Researcher: The target is 1,4-dihydroxy-2-naphthoyl-CoA hydrolase: MLLCRTVRFGDTDAAGVVHFARLLSWCHEAYEESLERYGIAAAAIFPGTAAERPAIALPIVHCSADFRRPLVCGDPLAIALEPLRIDPGCFELRYRFSSAGEPVAEGLTRHLAIDSRSRQRCSLPEPIQRWLEASALQGGIQPL

The starting minibinder is: GIARERMKETAREVIEYYNPNAEIESMEFKGDKTLIVHASLPNPPSPSAKGLEIFVKVNDDGFVISIEVRFSYDN

Modeller: Every structure and binding outcome here is a computed prediction, not a measurement.

Researcher: Is Y17H+F71Y an improvement over the starting design?

Modeller: No, it's a predicted step backward. On the binder's first helix, His17 keeps Tyr17's contact with target Leu24 but loses Ser25. On its fourth strand, Phe71 lies along target Ile60 to Cys63, pairing backbones with Val61. Tyr71 gives up that pairing and much of the packing, hydrogen-bonding to Ile60's backbone instead. Either substitution could be responsible.

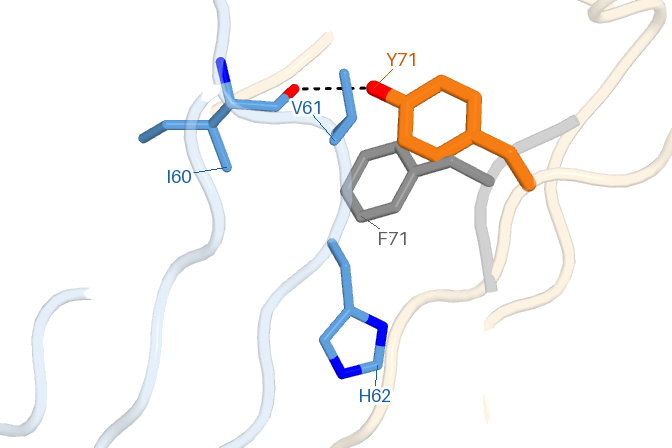
F71Y near target Ile60, Val61 and His62, with the old binder overlaid on the new pose; old side chains are gray, new ones orange and target residues blue. In every panel, a dashed line is a polar contact in that particular model; the description keeps to bonds found in a majority of the models.

Researcher: Does P47D improve or worsen binding?

Modeller: It improves predicted binding. The binder's loop residue Pro47 only grazes target Ala57 and Arg119. Asp47 rests against the target's own Pro47 and forms a salt bridge with its Arg53, which binder Ser46 now hydrogen-bonds to as well. Pairing opposite charges probably anchors the loop. This mutant becomes the working design.

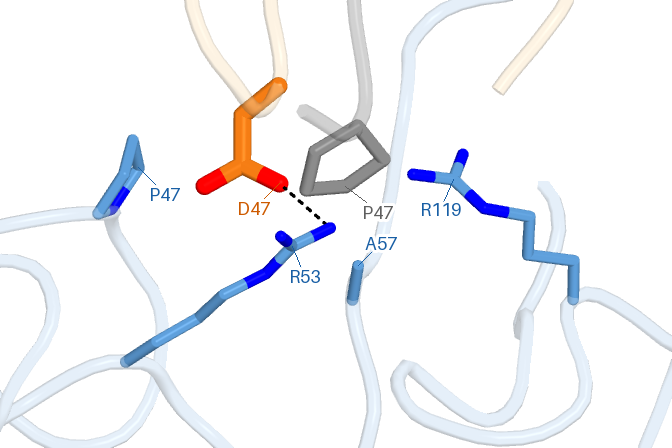
P47D with target Pro47, Arg53, Ala57 and Arg119.

Researcher: Tell me if E13L compromises binding.

Modeller: Yes, severely, according to the prediction. Glu13, on the binder's first helix, hydrogen-bonds to target His19 and the backbone of Phe20. Leucine's hydrocarbon side chain can do neither and simply touches Ala21, which suggests this spot needs a polar group.

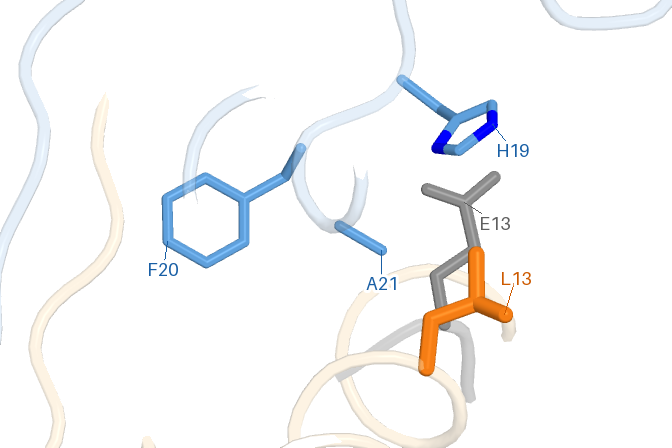
E13L with target His19, Phe20 and Ala21.

Researcher: After Y17L, does the binder hold the target more or less avidly?

Modeller: Much less avidly, in the model. Binder Tyr17 covers Ala21, Leu24 and Ser25 on a target helix, whereas the smaller leucine scarcely reaches the latter two. Lost coverage may be the cost in this setting.

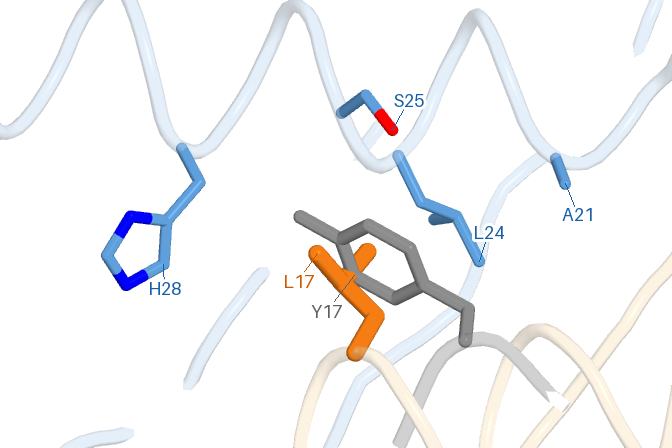
Y17L with target Ala21, Leu24, Ser25 and His28.

Researcher: True or false: Y73S weakens binding.

Modeller: True, predicted binding becomes far weaker. Tyr73, in the loop after the binder's fourth strand, sits against target Pro59 and Ile60 and hydrogen-bonds to Ile60's backbone. Serine makes no lasting contact, presumably because it lacks the ring's surface and reach.

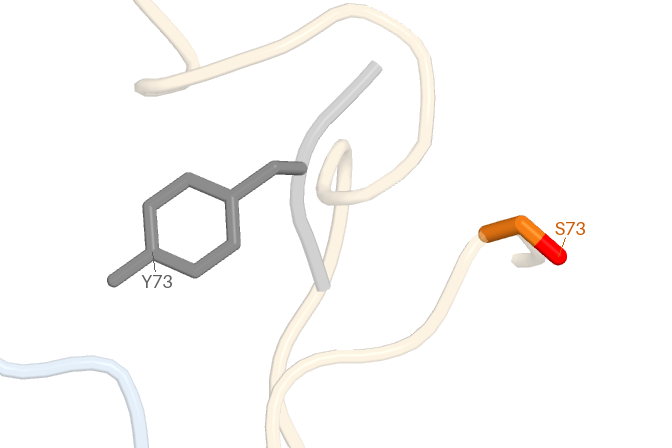
Y73S, with the old binder overlaid on the new pose and no target residue near enough to draw.

Researcher: Is V69A a better binder than the working design?

Modeller: No, it's predicted to be poorer. Alanine preserves this fourth-strand position's backbone hydrogen bond with target Cys63 but loses valine's packing there, and binder Phe71 slips off His62 and Cys63. Strand pairing apparently needs side-chain support.

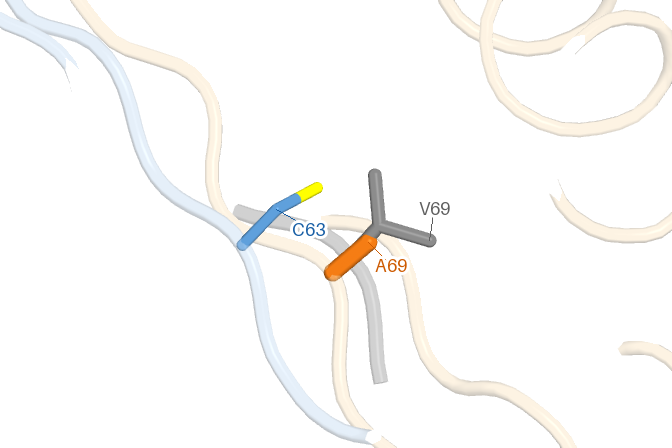
V69A with target Cys63.

Researcher: Does F71H improve on the working design?

Modeller: No, it's a large predicted setback. Like tyrosine, His71 hydrogen-bonds to target Ile60's backbone while losing the pairing with Val61 and most of phenylalanine's packing. Binder Tyr73 also loses its bond to Ile60. A polar ring may compete for that backbone and unsettle the strand.

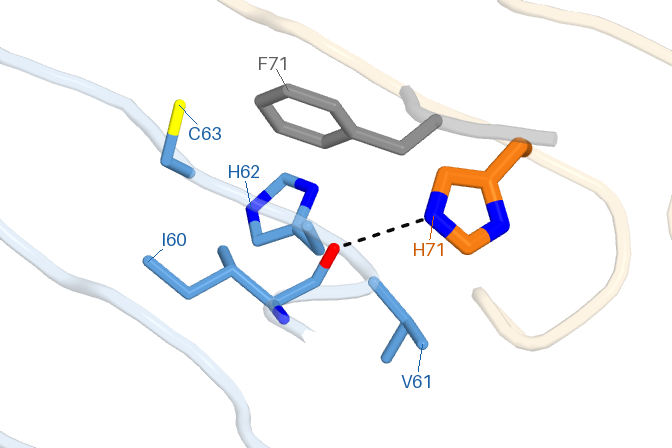
F71H with target Ile60 through Cys63.

Researcher: Is binding helped or hurt by Y18I+V69M?

Modeller: Neither; the prediction looks neutral. On the binder's first helix, Ile18 trades Tyr18's contact with target Leu24 for Ile60 and still touches Cys63. Met69 retains valine's packing and backbone bond with Cys63 and adds His62. These nonpolar replacements seem tolerated together, but the working design stays unchanged.

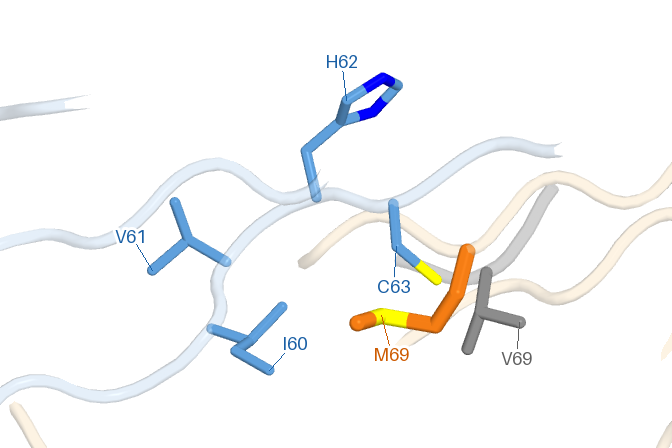
V69M with target Ile60 through Cys63.

Researcher: Does D47E+F71L compromise binding?

Modeller: Yes, predicted binding suffers badly. Binder Glu47 keeps aspartate's charge, yet the salt bridge with target Arg53 disappears, so length may matter. Leu71 packs only against target Val61 and loses the backbone pairing. Their separate costs are unknown.

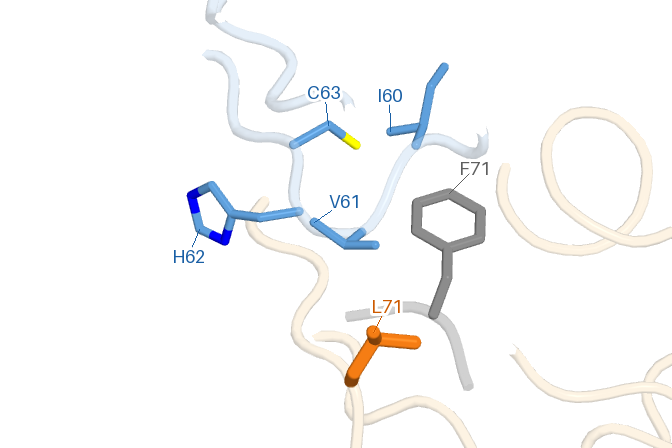
F71L with target Ile60 through Cys63.

Researcher: With E13R, is binding more or less avid?

Modeller: Far less avid, the model suggests. Binder Arg13 still hydrogen-bonds to target His19 but lacks glutamate's bond to Phe20's backbone. Further away, binder Phe71 loses target Cys63 and Tyr73 loses Pro59. The cause may lie in these wider shifts rather than in the charge reversal itself.

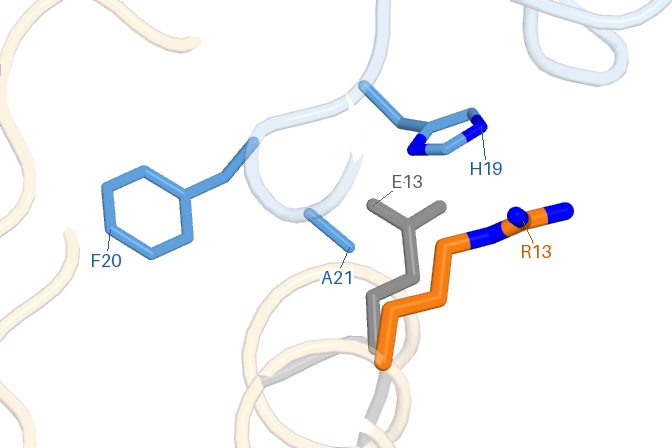
E13R with target His19, Phe20 and Ala21.

Researcher: True or false: R70K makes a weaker binder.

Modeller: False; predicted binding hardly shifts. At this position on the binder's fourth strand, arginine and lysine both merely brush target Val61 and His62, so exchanging these long, positive side chains likely matters little. Arg70 stays.

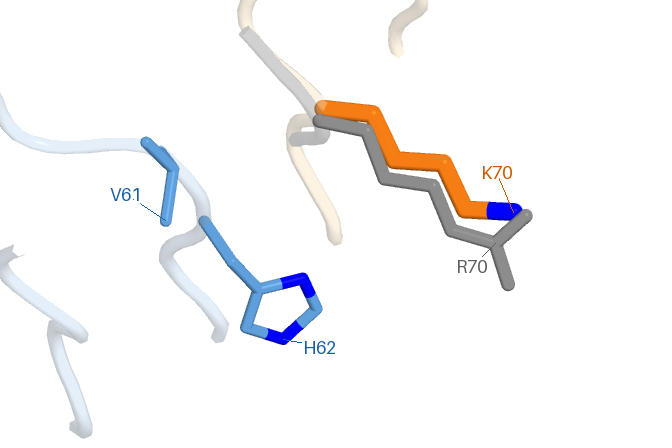
R70K with target Val61 and His62.

Researcher: Is I67K+E68H better than the working design?

Modeller: No, it's predicted to be far poorer. On the binder's fourth strand, Ile67 nestles against target Phe20 and Phe67 and pairs backbones with Ala65, while Glu68 hydrogen-bonds to His62. A charged lysine would plausibly suit those aromatic rings badly, but the mutant has no reliable pose, and neither substitution can be singled out.

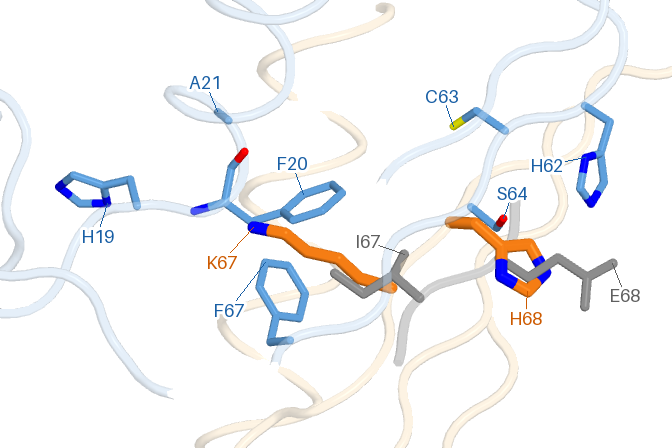
I67K+E68H overlaid on the earlier design's pose, with target residues including Phe20, His62, Ser64 and Phe67.

Researcher: Is Y18I+F71M an improvement?

Modeller: No, it's predicted to be on par, so the working design stands. Binder Ile18 touches target Ile60 instead of Leu24 and Cys63. Met71 packs less widely than phenylalanine but preserves the backbone bond with target Val61, unlike tyrosine, histidine and leucine. That may be why it is tolerated here.

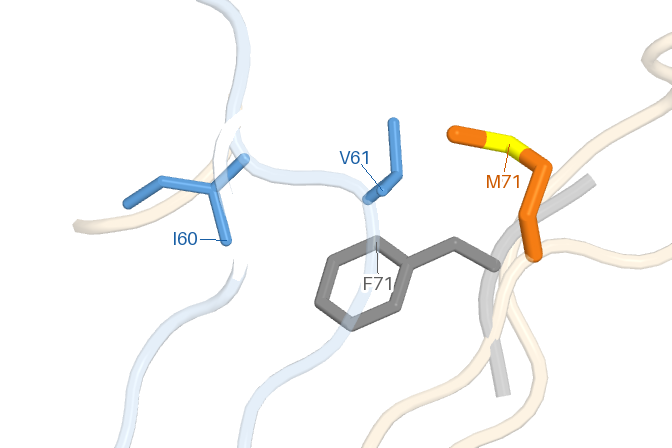
F71M with target Ile60 and Val61, the old binder overlaid on the new pose.

Researcher: Does L41N improve or worsen binding?

Modeller: It improves it, by prediction, and is carried forward. Neither leucine nor asparagine at this position on the binder's second strand touches the target consistently. Binder Tyr18 gains target Ile60 and Val64 gains Phe20, but Val14 loses Phe20 and Ile67 loses Phe67. The contacts don't clearly explain the gain.

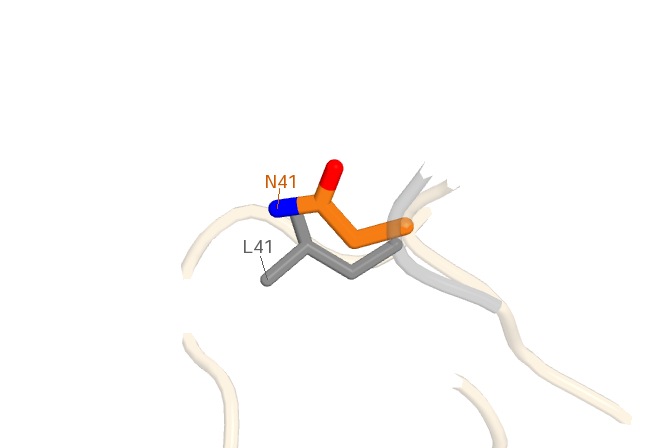
L41N, with no target residue near enough to draw.

Researcher: Tell me whether E68Y+F71M compromises binding.

Modeller: Yes, modelled binding is compromised. Binder Met71 retains all of phenylalanine's contacts, while Tyr68 leans on target His62 without glutamate's hydrogen bond. That missing bond is a plausible cause, though neither substitution appears alone.

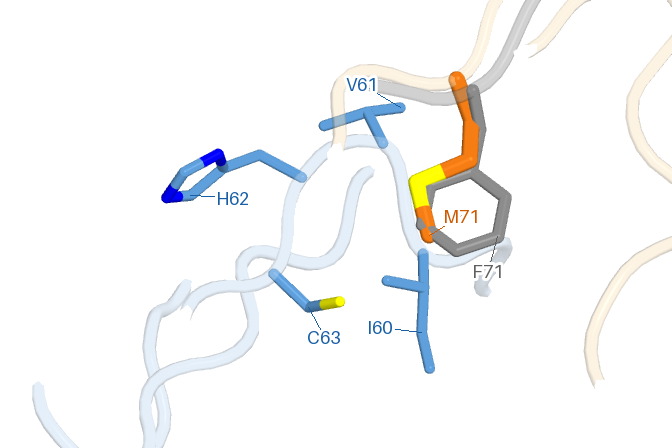
F71M with target Ile60 through Cys63.

Researcher: After Y17L+R70Y, is binding more or less avid?

Modeller: More avid, the prediction says, and both substitutions join the working design. Binder Leu17 keeps target Leu24 but loses Ser25, and neighbouring Tyr18 now packs against and hydrogen-bonds to target His28. Tyr70 lays its ring against target His62, which arginine hardly reached. Y17L alone fared badly before L41N, so its effect seems to depend on context; Tyr70's own contribution isn't isolated.

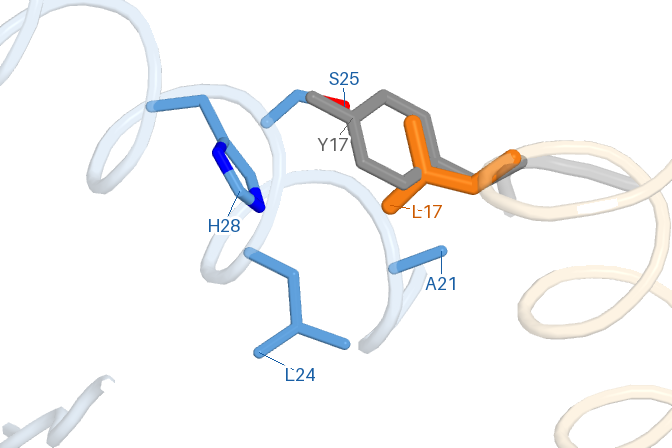
Y17L with target Ala21, Leu24, Ser25 and His28.

Researcher: True or false: E13R weakens this working design.

Modeller: False; predicted binding stays about level, and Glu13 remains. Both side chains touch and hydrogen-bond to target His19. Here glutamate has no bond to Phe20's backbone to lose, which may explain why arginine is now tolerated.

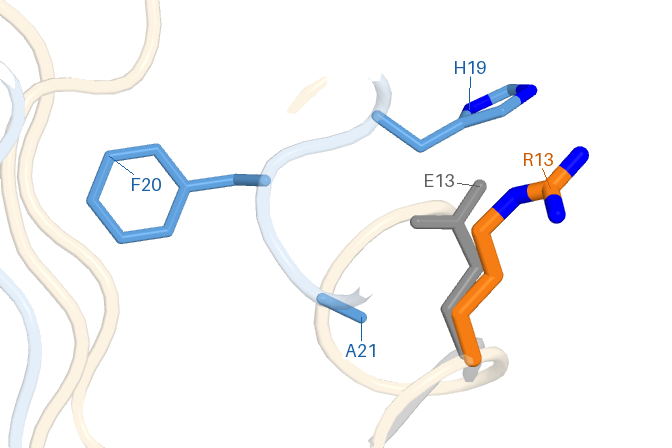
E13R with target His19, Phe20 and Ala21.

Researcher: Which design is best overall?

Modeller: The one carrying Y17L+L41N+P47D+R70Y, which has a confidently modelled interface and is predicted to bind far better than the start: GIARERMKETAREVIELYNPNAEIESMEFKGDKTLIVHASNPNPPSDSAKGLEIFVKVNDDGFVISIEVYFSYDN

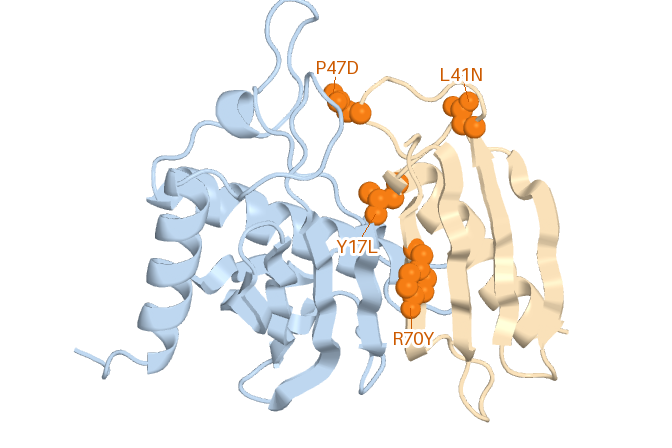
The final complex, with the target pale blue, the binder pale orange and side chains that differ from the start as orange spheres.

Researcher: What does this target want from a binder?

Modeller: The predictions favor a paired strand, with the backbones of binder Ile65, Ile67, Val69 and Phe71 bonded to target Phe67, Ala65, Cys63 and Val61 respectively. Nonpolar side chains support it: isoleucine at 67 against target Phe20, valine or perhaps methionine at 69, and phenylalanine at 71, where methionine can be tolerated. Binder Glu68 and Tyr70 engage target His62, and Tyr73 covers Pro59 and bonds to Ile60.

Beyond the strand, they favor aspartate at binder position 47 for target Arg53, and a hydrogen-bonding side chain at 13 for target His19. Binder Leu17 and Tyr18 meet target Leu24 and His28, though leucine is favored only in a design that also has Asn41 and Tyr70.

They argue against shrinking binder positions 69 or 73, a polar ring at 71 and leucine at 13. From paired substitutions only, they also caution against lengthening Asp47, putting a charge at 67 and giving up Glu68's hydrogen bond.